Mutating a minibinder against a BrnT family toxin

The target, a bacterial BrnT family toxin: MEWDTANITHIARHNISPDELEEAVFDYPGLWERGRTGRYYLLSRTLSGRYIFAVFEYLKSGLARPVTARDMTDTEKRRYERRRGE

The starting binder, a 94-residue miniprotein: QNKVSRKFRKVLREYFKLRKKRAAKRKGASKKLEKKLKKYEKFFKKLVKVLKKFGVEVPDDVGPSFLMMYYIIALEKGGEEVEKELLKLLEELQ

Co-folded model of the target and the binder:
Amino acid sequence: MEWDTANITHIARHNISPDELEEAVFDYPGLWERGRTGRYYLLSRTLSGRYIFAVFEYLKSGLARPVTARDMTDTEKRRYERRRGE
Amino acid sequence: QNKVSRKFRKVLREYFKLRKKRAAKRKGASKKLEKKLKKYEKFFKKLVKVLKKFGVEVPDDVGPSFLMMYYIIALEKGGEEVEKELLKLLEELQ
């Protein structure tokens, strides 16, 4: 993952640290969706049970850059739980 | 939301379930559990090679959950050929 001051600061506005997002990505079976061109959405959870929605940009290097991350809405939580059971 | 993607998500769910089971064991996992985990890890390594074949840049230390994102990118590049390759790997995993 590609972190810089801008995305760390932006994500911190939602009380999400780089460590929490990395946990949701690397240590939990997230659901990935295609977004707009070059953007990819993650629905996942931390090991403590927090529900996270995140947006990633695919870089030429092959690294993923977090664009934003926040808590899921109630609708997103219901969608996540439904889809992970499929 | 096709059949191949659903099978891959099931593989990821099973893998993380087994990882959680291993992490809960104080004295280490059984030989049987470790063998299962290695089988999944081999599948992930083969998938990385397929993704690179279709021109997707994949980091050396990519996490298994991230492979779904890279698979989506590969589908944008190679379409049905990528799906066929993943299905082949999924069938081998059986």

The site on the target combined a strand surface rich in aromatic residues (Trp32, Tyr40, Phe56 and Tyr58) with a helix end and loop running from Val25 to Gly30. The binder laid its third helix across the strands, set its first helix against the target's Phe26 to Leu31 and its C-terminus, and reached the target's Tyr58 to Leu63 with a loop.

All structures and effects described here were computed, and none was confirmed by experiment. Each variant was made from, and compared with, the best design so far, called the reference.

The first variant combined F16Q and V56F, and its predicted effect was strongly negative. The binder's Phe16 had rested against the target's Phe26 to Pro29, while Val56 had only grazed the target's Tyr58. The variant could not be placed reliably. Losing an aromatic face was a plausible cause, although the bulkier loop residue may have contributed.

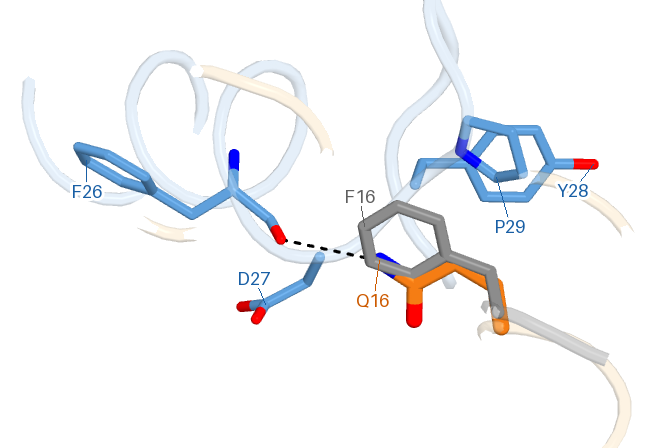
F16Q beside the target's Phe26 to Pro29, with the old side chain in gray, the new one in orange and target residues in blue. In every panel, a dashed line is a polar contact in that particular model; the text goes by what most predictions agree on, which may be fewer bonds.

F16L, G63S and I72Q together were expected to hurt. Leu16 kept the target's Tyr28 and Pro29 but no longer reached Phe26 or Asp27. Gln72 traded much of isoleucine's packing for a hydrogen bond to the target's Trp32 backbone, and Ser63 settled against the target's Phe26. The new contacts apparently did not repay the lost nonpolar coverage.

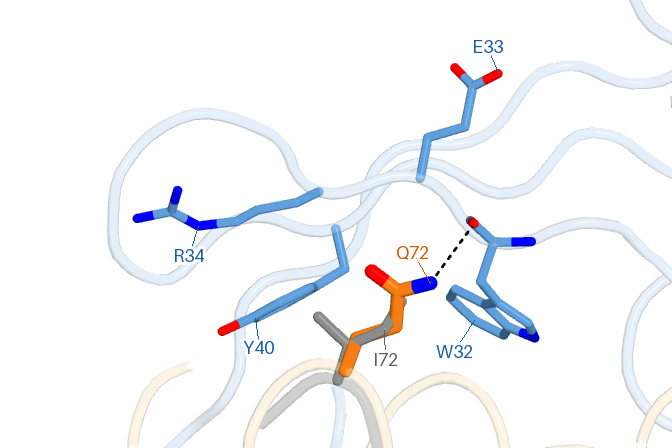
I72Q with the target's Trp32, Glu33, Arg34 and Tyr40.

Pairing F16Q with M68K was predicted to be highly deleterious. No dependable binding arrangement emerged. Besides removing the Phe16 ring, this variant put a charge where methionine had lain against the target's Trp32, and either change could have been responsible.

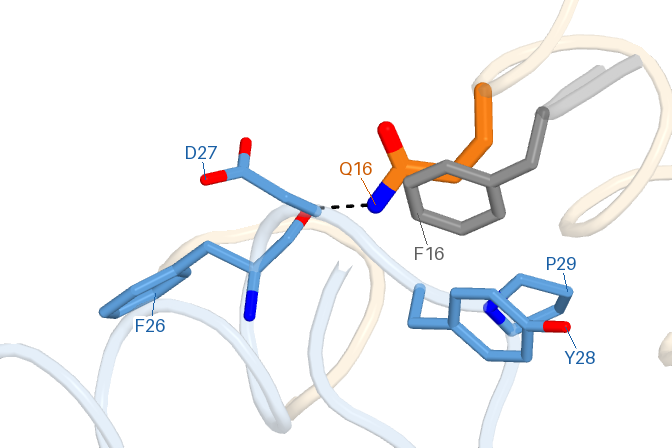
F16Q with the target's Phe26, Asp27, Tyr28 and Pro29.

A variant carrying R19M, E57R and Y70Q was predicted to bind much more weakly. In the reference, Arg19 formed a salt bridge with the target's Asp27, the Glu57 backbone bonded to the target's Tyr58, and Tyr70 lay against that same tyrosine while bonding to the target's Gly62 backbone. The new complex was too uncertain to show which interactions survived.

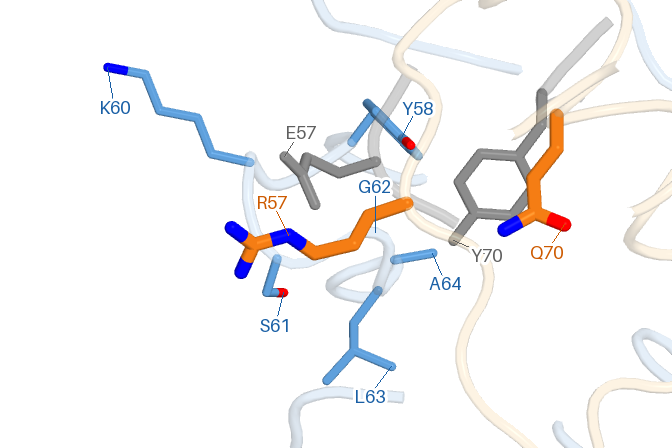
E57R and Y70Q near the target's Tyr58 and Lys60 to Ala64.

M68G alone was predicted to be beneficial, and it became the reference. Glycine gave up most of methionine's contact with the target's Trp32. Elsewhere, the binder's Arg9 gained a hydrogen bond to the target's Arg83 backbone, and Ile72 lost contact with the target's Arg34. These contacts did not clearly explain the gain, though removing a side chain may have let the helix sit more comfortably over the large indole ring.

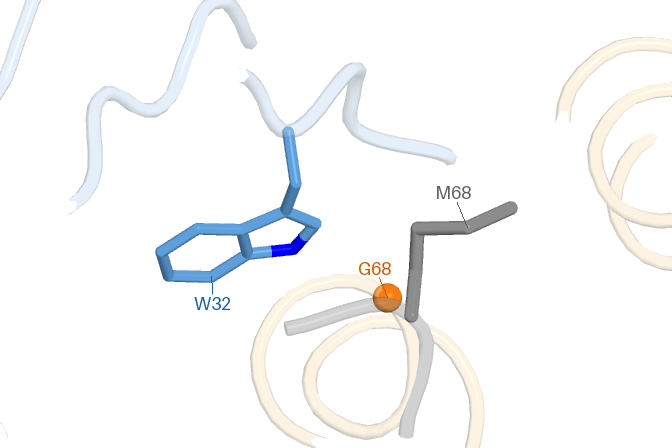
M68G beside the target's Trp32.

R9H with S65F was expected to hurt badly. Arg9 had touched the target's Leu31, Arg83 and Glu86, while Ser65 had hydrogen bonded to the target's backbone at Tyr28 and Gly30. A phenyl ring cannot make such bonds and may not have fitted so near the backbone, but there was no trustworthy complex in which to check this.

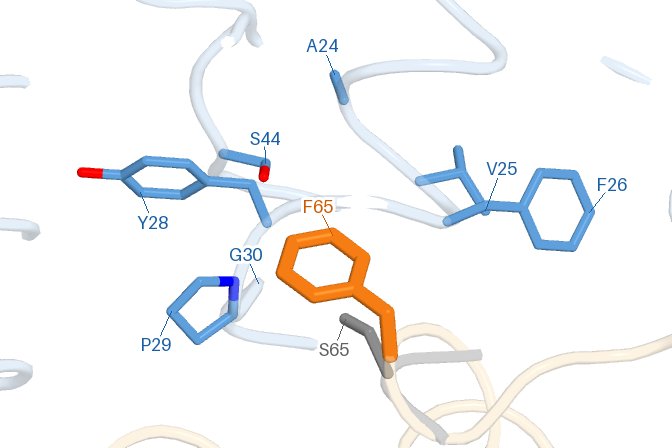
S65F, laid onto the earlier design's pose, near the target's Val25, Phe26, Tyr28, Pro29 and Gly30.

R19Q was predicted to be neutral, so the reference stayed. The salt bridge to the target's Asp27 disappeared, and glutamine found no lasting partner. That ion pair therefore seemed to contribute little, as is common when water competes for both charges.

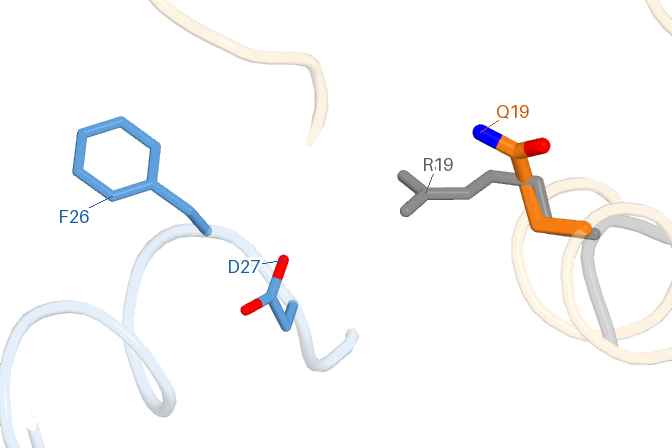
R19Q with the target's Phe26 and Asp27.

For R13N with G68Y, the predicted effect was negative. The shorter Asn13 lost arginine's hydrogen bond to the target's Arg84 backbone, and the binder's Arg9 also let go of the target's Arg83 and Glu86. Tyr68 restored packing against the target's Trp32. A looser hold on the C-terminus, renewed bulk at position 68, or both could have explained the result.

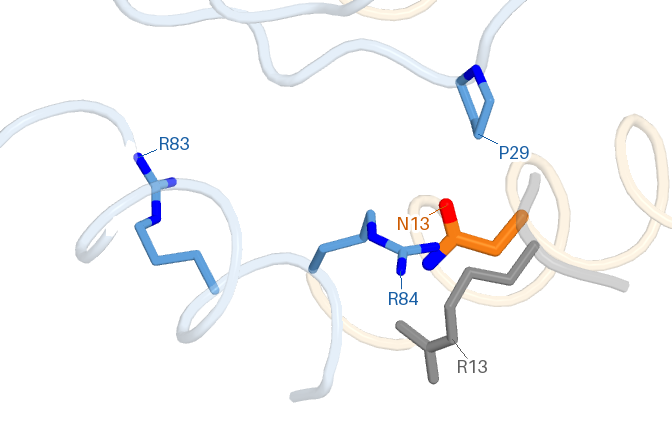
R13N with the target's Pro29, Arg83 and Arg84.

L12Y and Y70L together were predicted to be strongly deleterious. The binder no longer had a well-defined position. Leu12 had rested on the target's Pro29, where tyrosine may have been too large, and leucine at position 70 had neither a ring for the target's Tyr58 nor a hydroxyl for its Gly62.

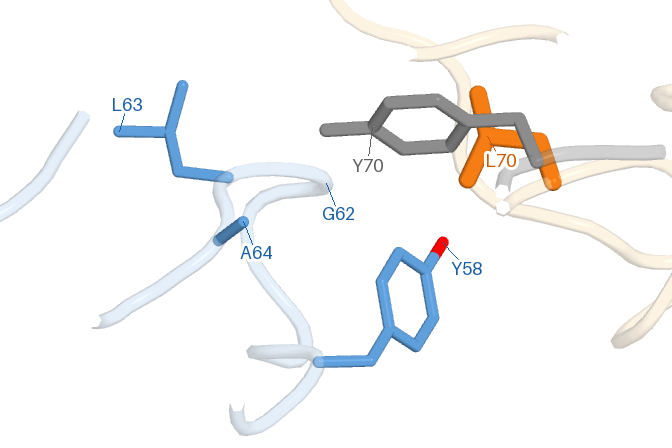
Y70L with the target's Tyr58, Gly62, Leu63 and Ala64.

The combination of R19V, E57W and I73F was predicted to bind far more weakly. Val19 lost the salt bridge, and the binder's Phe66 slipped away from the target's Met1. However, Trp57 added packing against the target's Ser61 and Gly62, and Phe73 still met the target's Tyr40 and Tyr58. The contacts did not account for so large a drop.

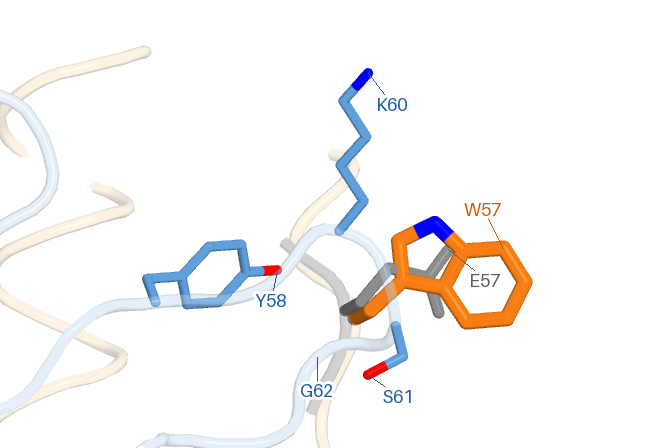
E57W with the target's Tyr58, Lys60, Ser61 and Gly62.

L12V, F16V and I72S had a large negative predicted effect. All three shrank nonpolar side chains, two that had covered the target's Pro29 region and one that had covered its Trp32, Glu33 and Tyr40. No reliable complex was obtained, plausibly because too much packing surface went at once.

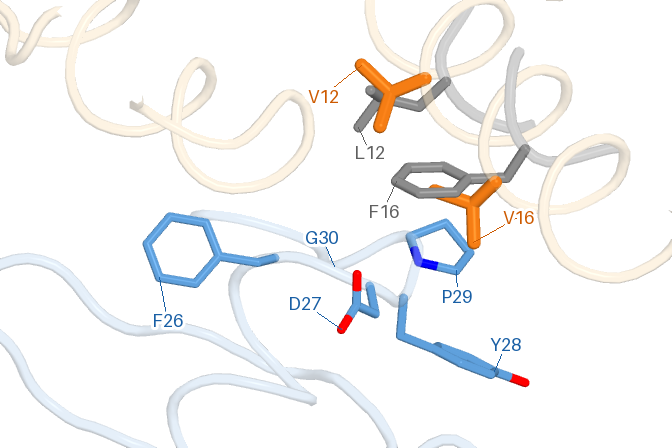
F16V and L12V along the target's Phe26 to Gly30.

L12F by itself was expected to hurt. Although larger, phenylalanine only brushed the target's Pro29, against which leucine had packed. This suggested that shape mattered more here than the amount of hydrophobic surface.

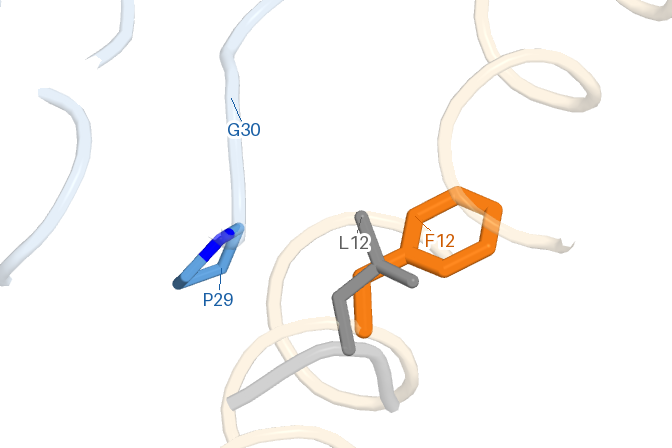
L12F beside the target's Pro29 and Gly30.

L12H with V56M was predicted to be deleterious. His12 still lay against the target's Pro29, and Met56 remained marginal to the target's Tyr58, so the mutated positions offered little explanation. Nearby hydrogen bonds were rearranged, with those to the target's Arg83 and Gly30 lost and others to its Val25 and Phe26 gained.

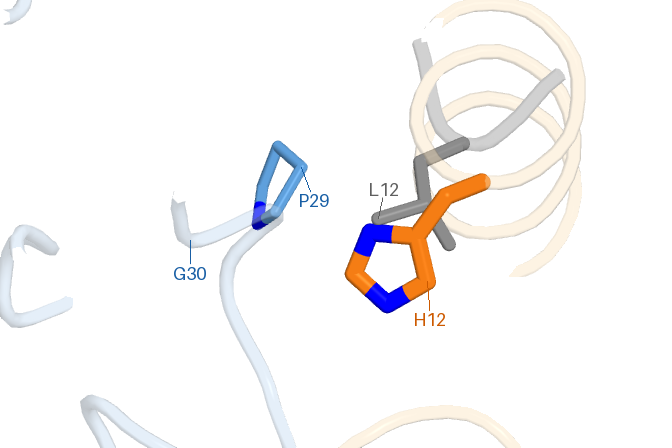
L12H beside the target's Pro29 and Gly30.

With L12Q, S65P and G68M, the binder was predicted to bind more weakly. Gln12 left the target's Pro29, Pro65 replaced serine's side-chain hydrogen bonds with packing against the target's Phe26, and the binder's Arg9 and Arg13 lost contacts. G68M also reversed the earlier favorable mutation, which may have explained part of the cost.

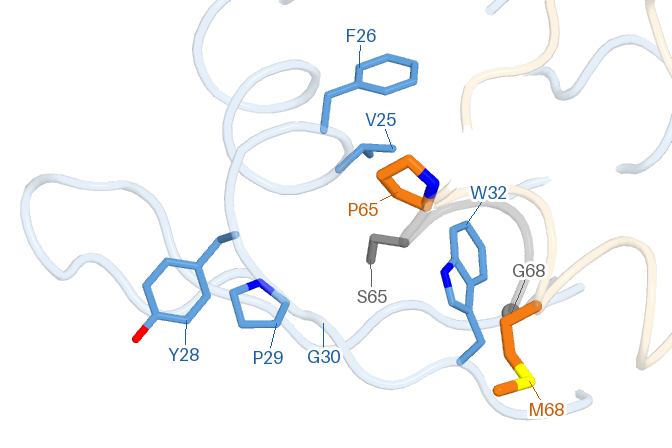
S65P and G68M with the target's Val25, Phe26, Tyr28 to Gly30 and Trp32.

M69S with I72L was predicted to be roughly neutral and was not kept. The binder adopted a different pose. Both positions left the target's Trp32 and Tyr40, with Ser69 bonding to the target's Gly30 backbone and Leu72 lying against its Asp27 to Pro29. The tie therefore said little about either mutation in the original arrangement.

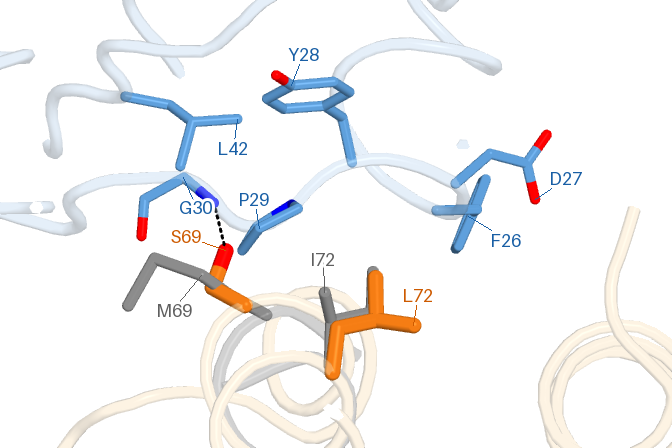
I72L and M69S near the target's Phe26 to Gly30, with the old binder laid onto the new pose.

V56N with F66L was expected to hurt greatly. Phe66 had nestled among the target's Met1, Val25, Phe26, Trp32, Phe56 and Ala64, whereas leucine failed to reach Met1, Phe56 and Ala64. Since position 56 of the binder stayed peripheral, an underfilled hydrophobic pocket was the likelier cause, although F66L was not tested alone.

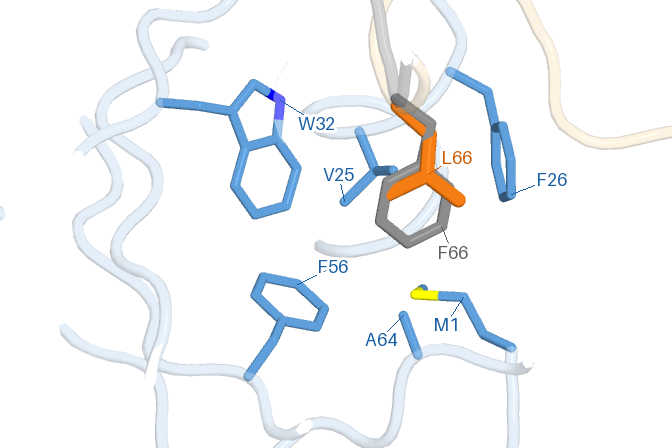
F66L among the target's Met1, Val25, Phe26, Trp32, Phe56 and Ala64.

R9Q with E57K had a positive predicted effect, and both mutations joined M68G in the reference. Gln9 stayed against the target's Leu31 but gave up its Arg83 and Glu86. Lys57 retained the backbone bond to the target's Tyr58, and added a hydrogen bond to the target's Lys60 backbone and packing against its Ser61. The binder's Ile72 also regained the target's Arg34. A better grip on the target's loop may have outweighed the lost salt bridge, but the two mutations were not separated.

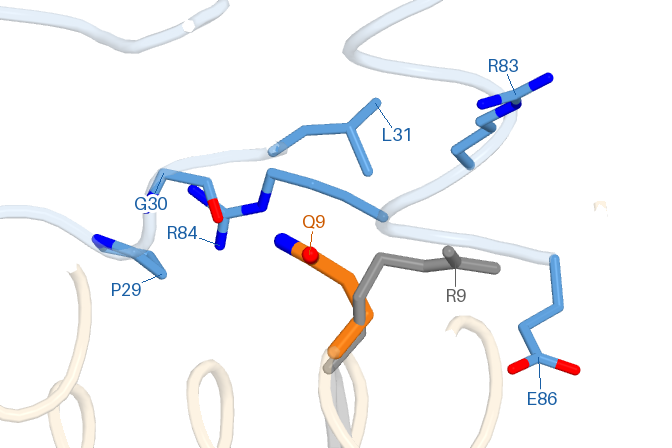
R9Q with the target's Pro29 to Leu31, Arg83, Arg84 and Glu86.

Adding G63H, S65G and I72L gave a variant predicted to bind more tightly, which became the reference. His63 packed against the target's Phe26 and bonded to its backbone, where glycine had hardly made contact. Gly65 lost serine's side-chain bonds but kept the main-chain bond to the target's Trp32, and Leu72 held the target's Trp32, Glu33 and Tyr40 while releasing Arg34. The binder's Gln9 gained a bond to the target's Pro29 backbone as Leu12 left that residue. His63 offered the most visible gain, but the credit belonged to the set.

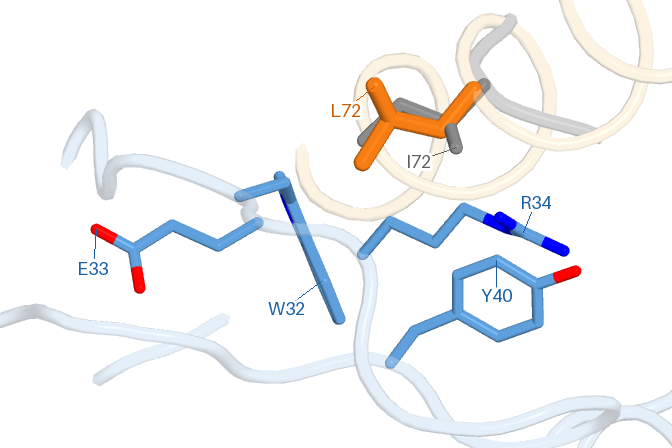
I72L with the target's Trp32, Glu33, Arg34 and Tyr40.

Y70Q alone was predicted to be deleterious. Glutamine lost the packing against the target's Tyr58 and the hydrogen bond to its Gly62, and the binder's His63 lost its bond to the target's Phe26. Tyrosine probably suited this spot because its rigid ring both covered a neighbor and positioned a hydroxyl, consistent with the earlier variants containing glutamine or leucine here.

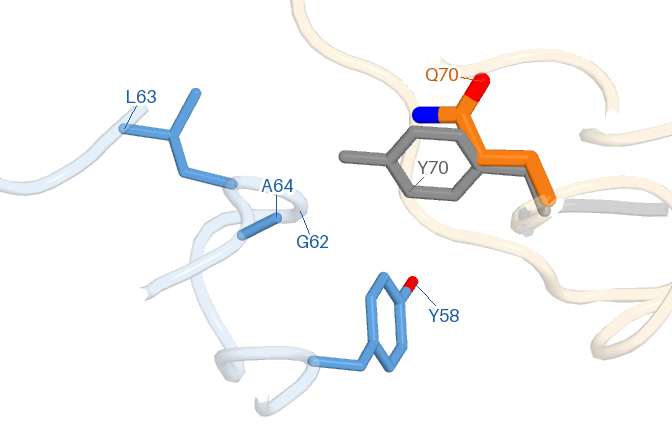
Y70Q with the target's Tyr58, Gly62, Leu63 and Ala64.

The best design carried R9Q, E57K, G63H, S65G, M68G and I72L. It had a confidently modelled interface and was predicted to bind much more tightly than the starting binder.

Its sequence: QNKVSRKFQKVLREYFKLRKKRAAKRKGASKKLEKKLKKYEKFFKKLVKVLKKFGVKVPDDVHPGFLGMYYLIALEKGGEEVEKELLKLLEELQ

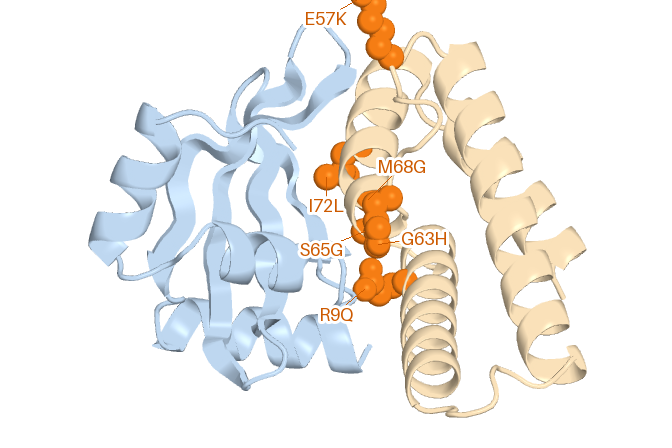
The whole final complex, with the target in pale blue, the binder in pale orange and side chains that differ from the start as orange spheres.

Overall, the predictions favored a binder with aromatic anchors: Phe66 in the hydrophobic pocket around the target's Trp32, Tyr70 between the target's Tyr58 and Gly62, and Phe16 over its Phe26 to Pro29. Only Tyr70 was tested in isolation, but every variant that replaced one of these fared worse. Around them, the best design used aliphatic Met69, Leu72 and Ile73 to cover the target's aromatic strands, with Glu76 pairing with the target's Arg34 and Tyr40.

The predictions also favored glycine at binder position 68 and a small residue at 65, where the helix passed the target's Trp32. At the rim they favored a set of polar side chains able to reach the target's backbone, namely Gln9, Arg13, Lys57 and His63, while the Arg19 salt bridge appeared dispensable. They argued against shrinking the anchors or placing an aromatic ring at position 12 and, on the weaker evidence of combined mutations, against bulky rings at positions 65, 68 and 73.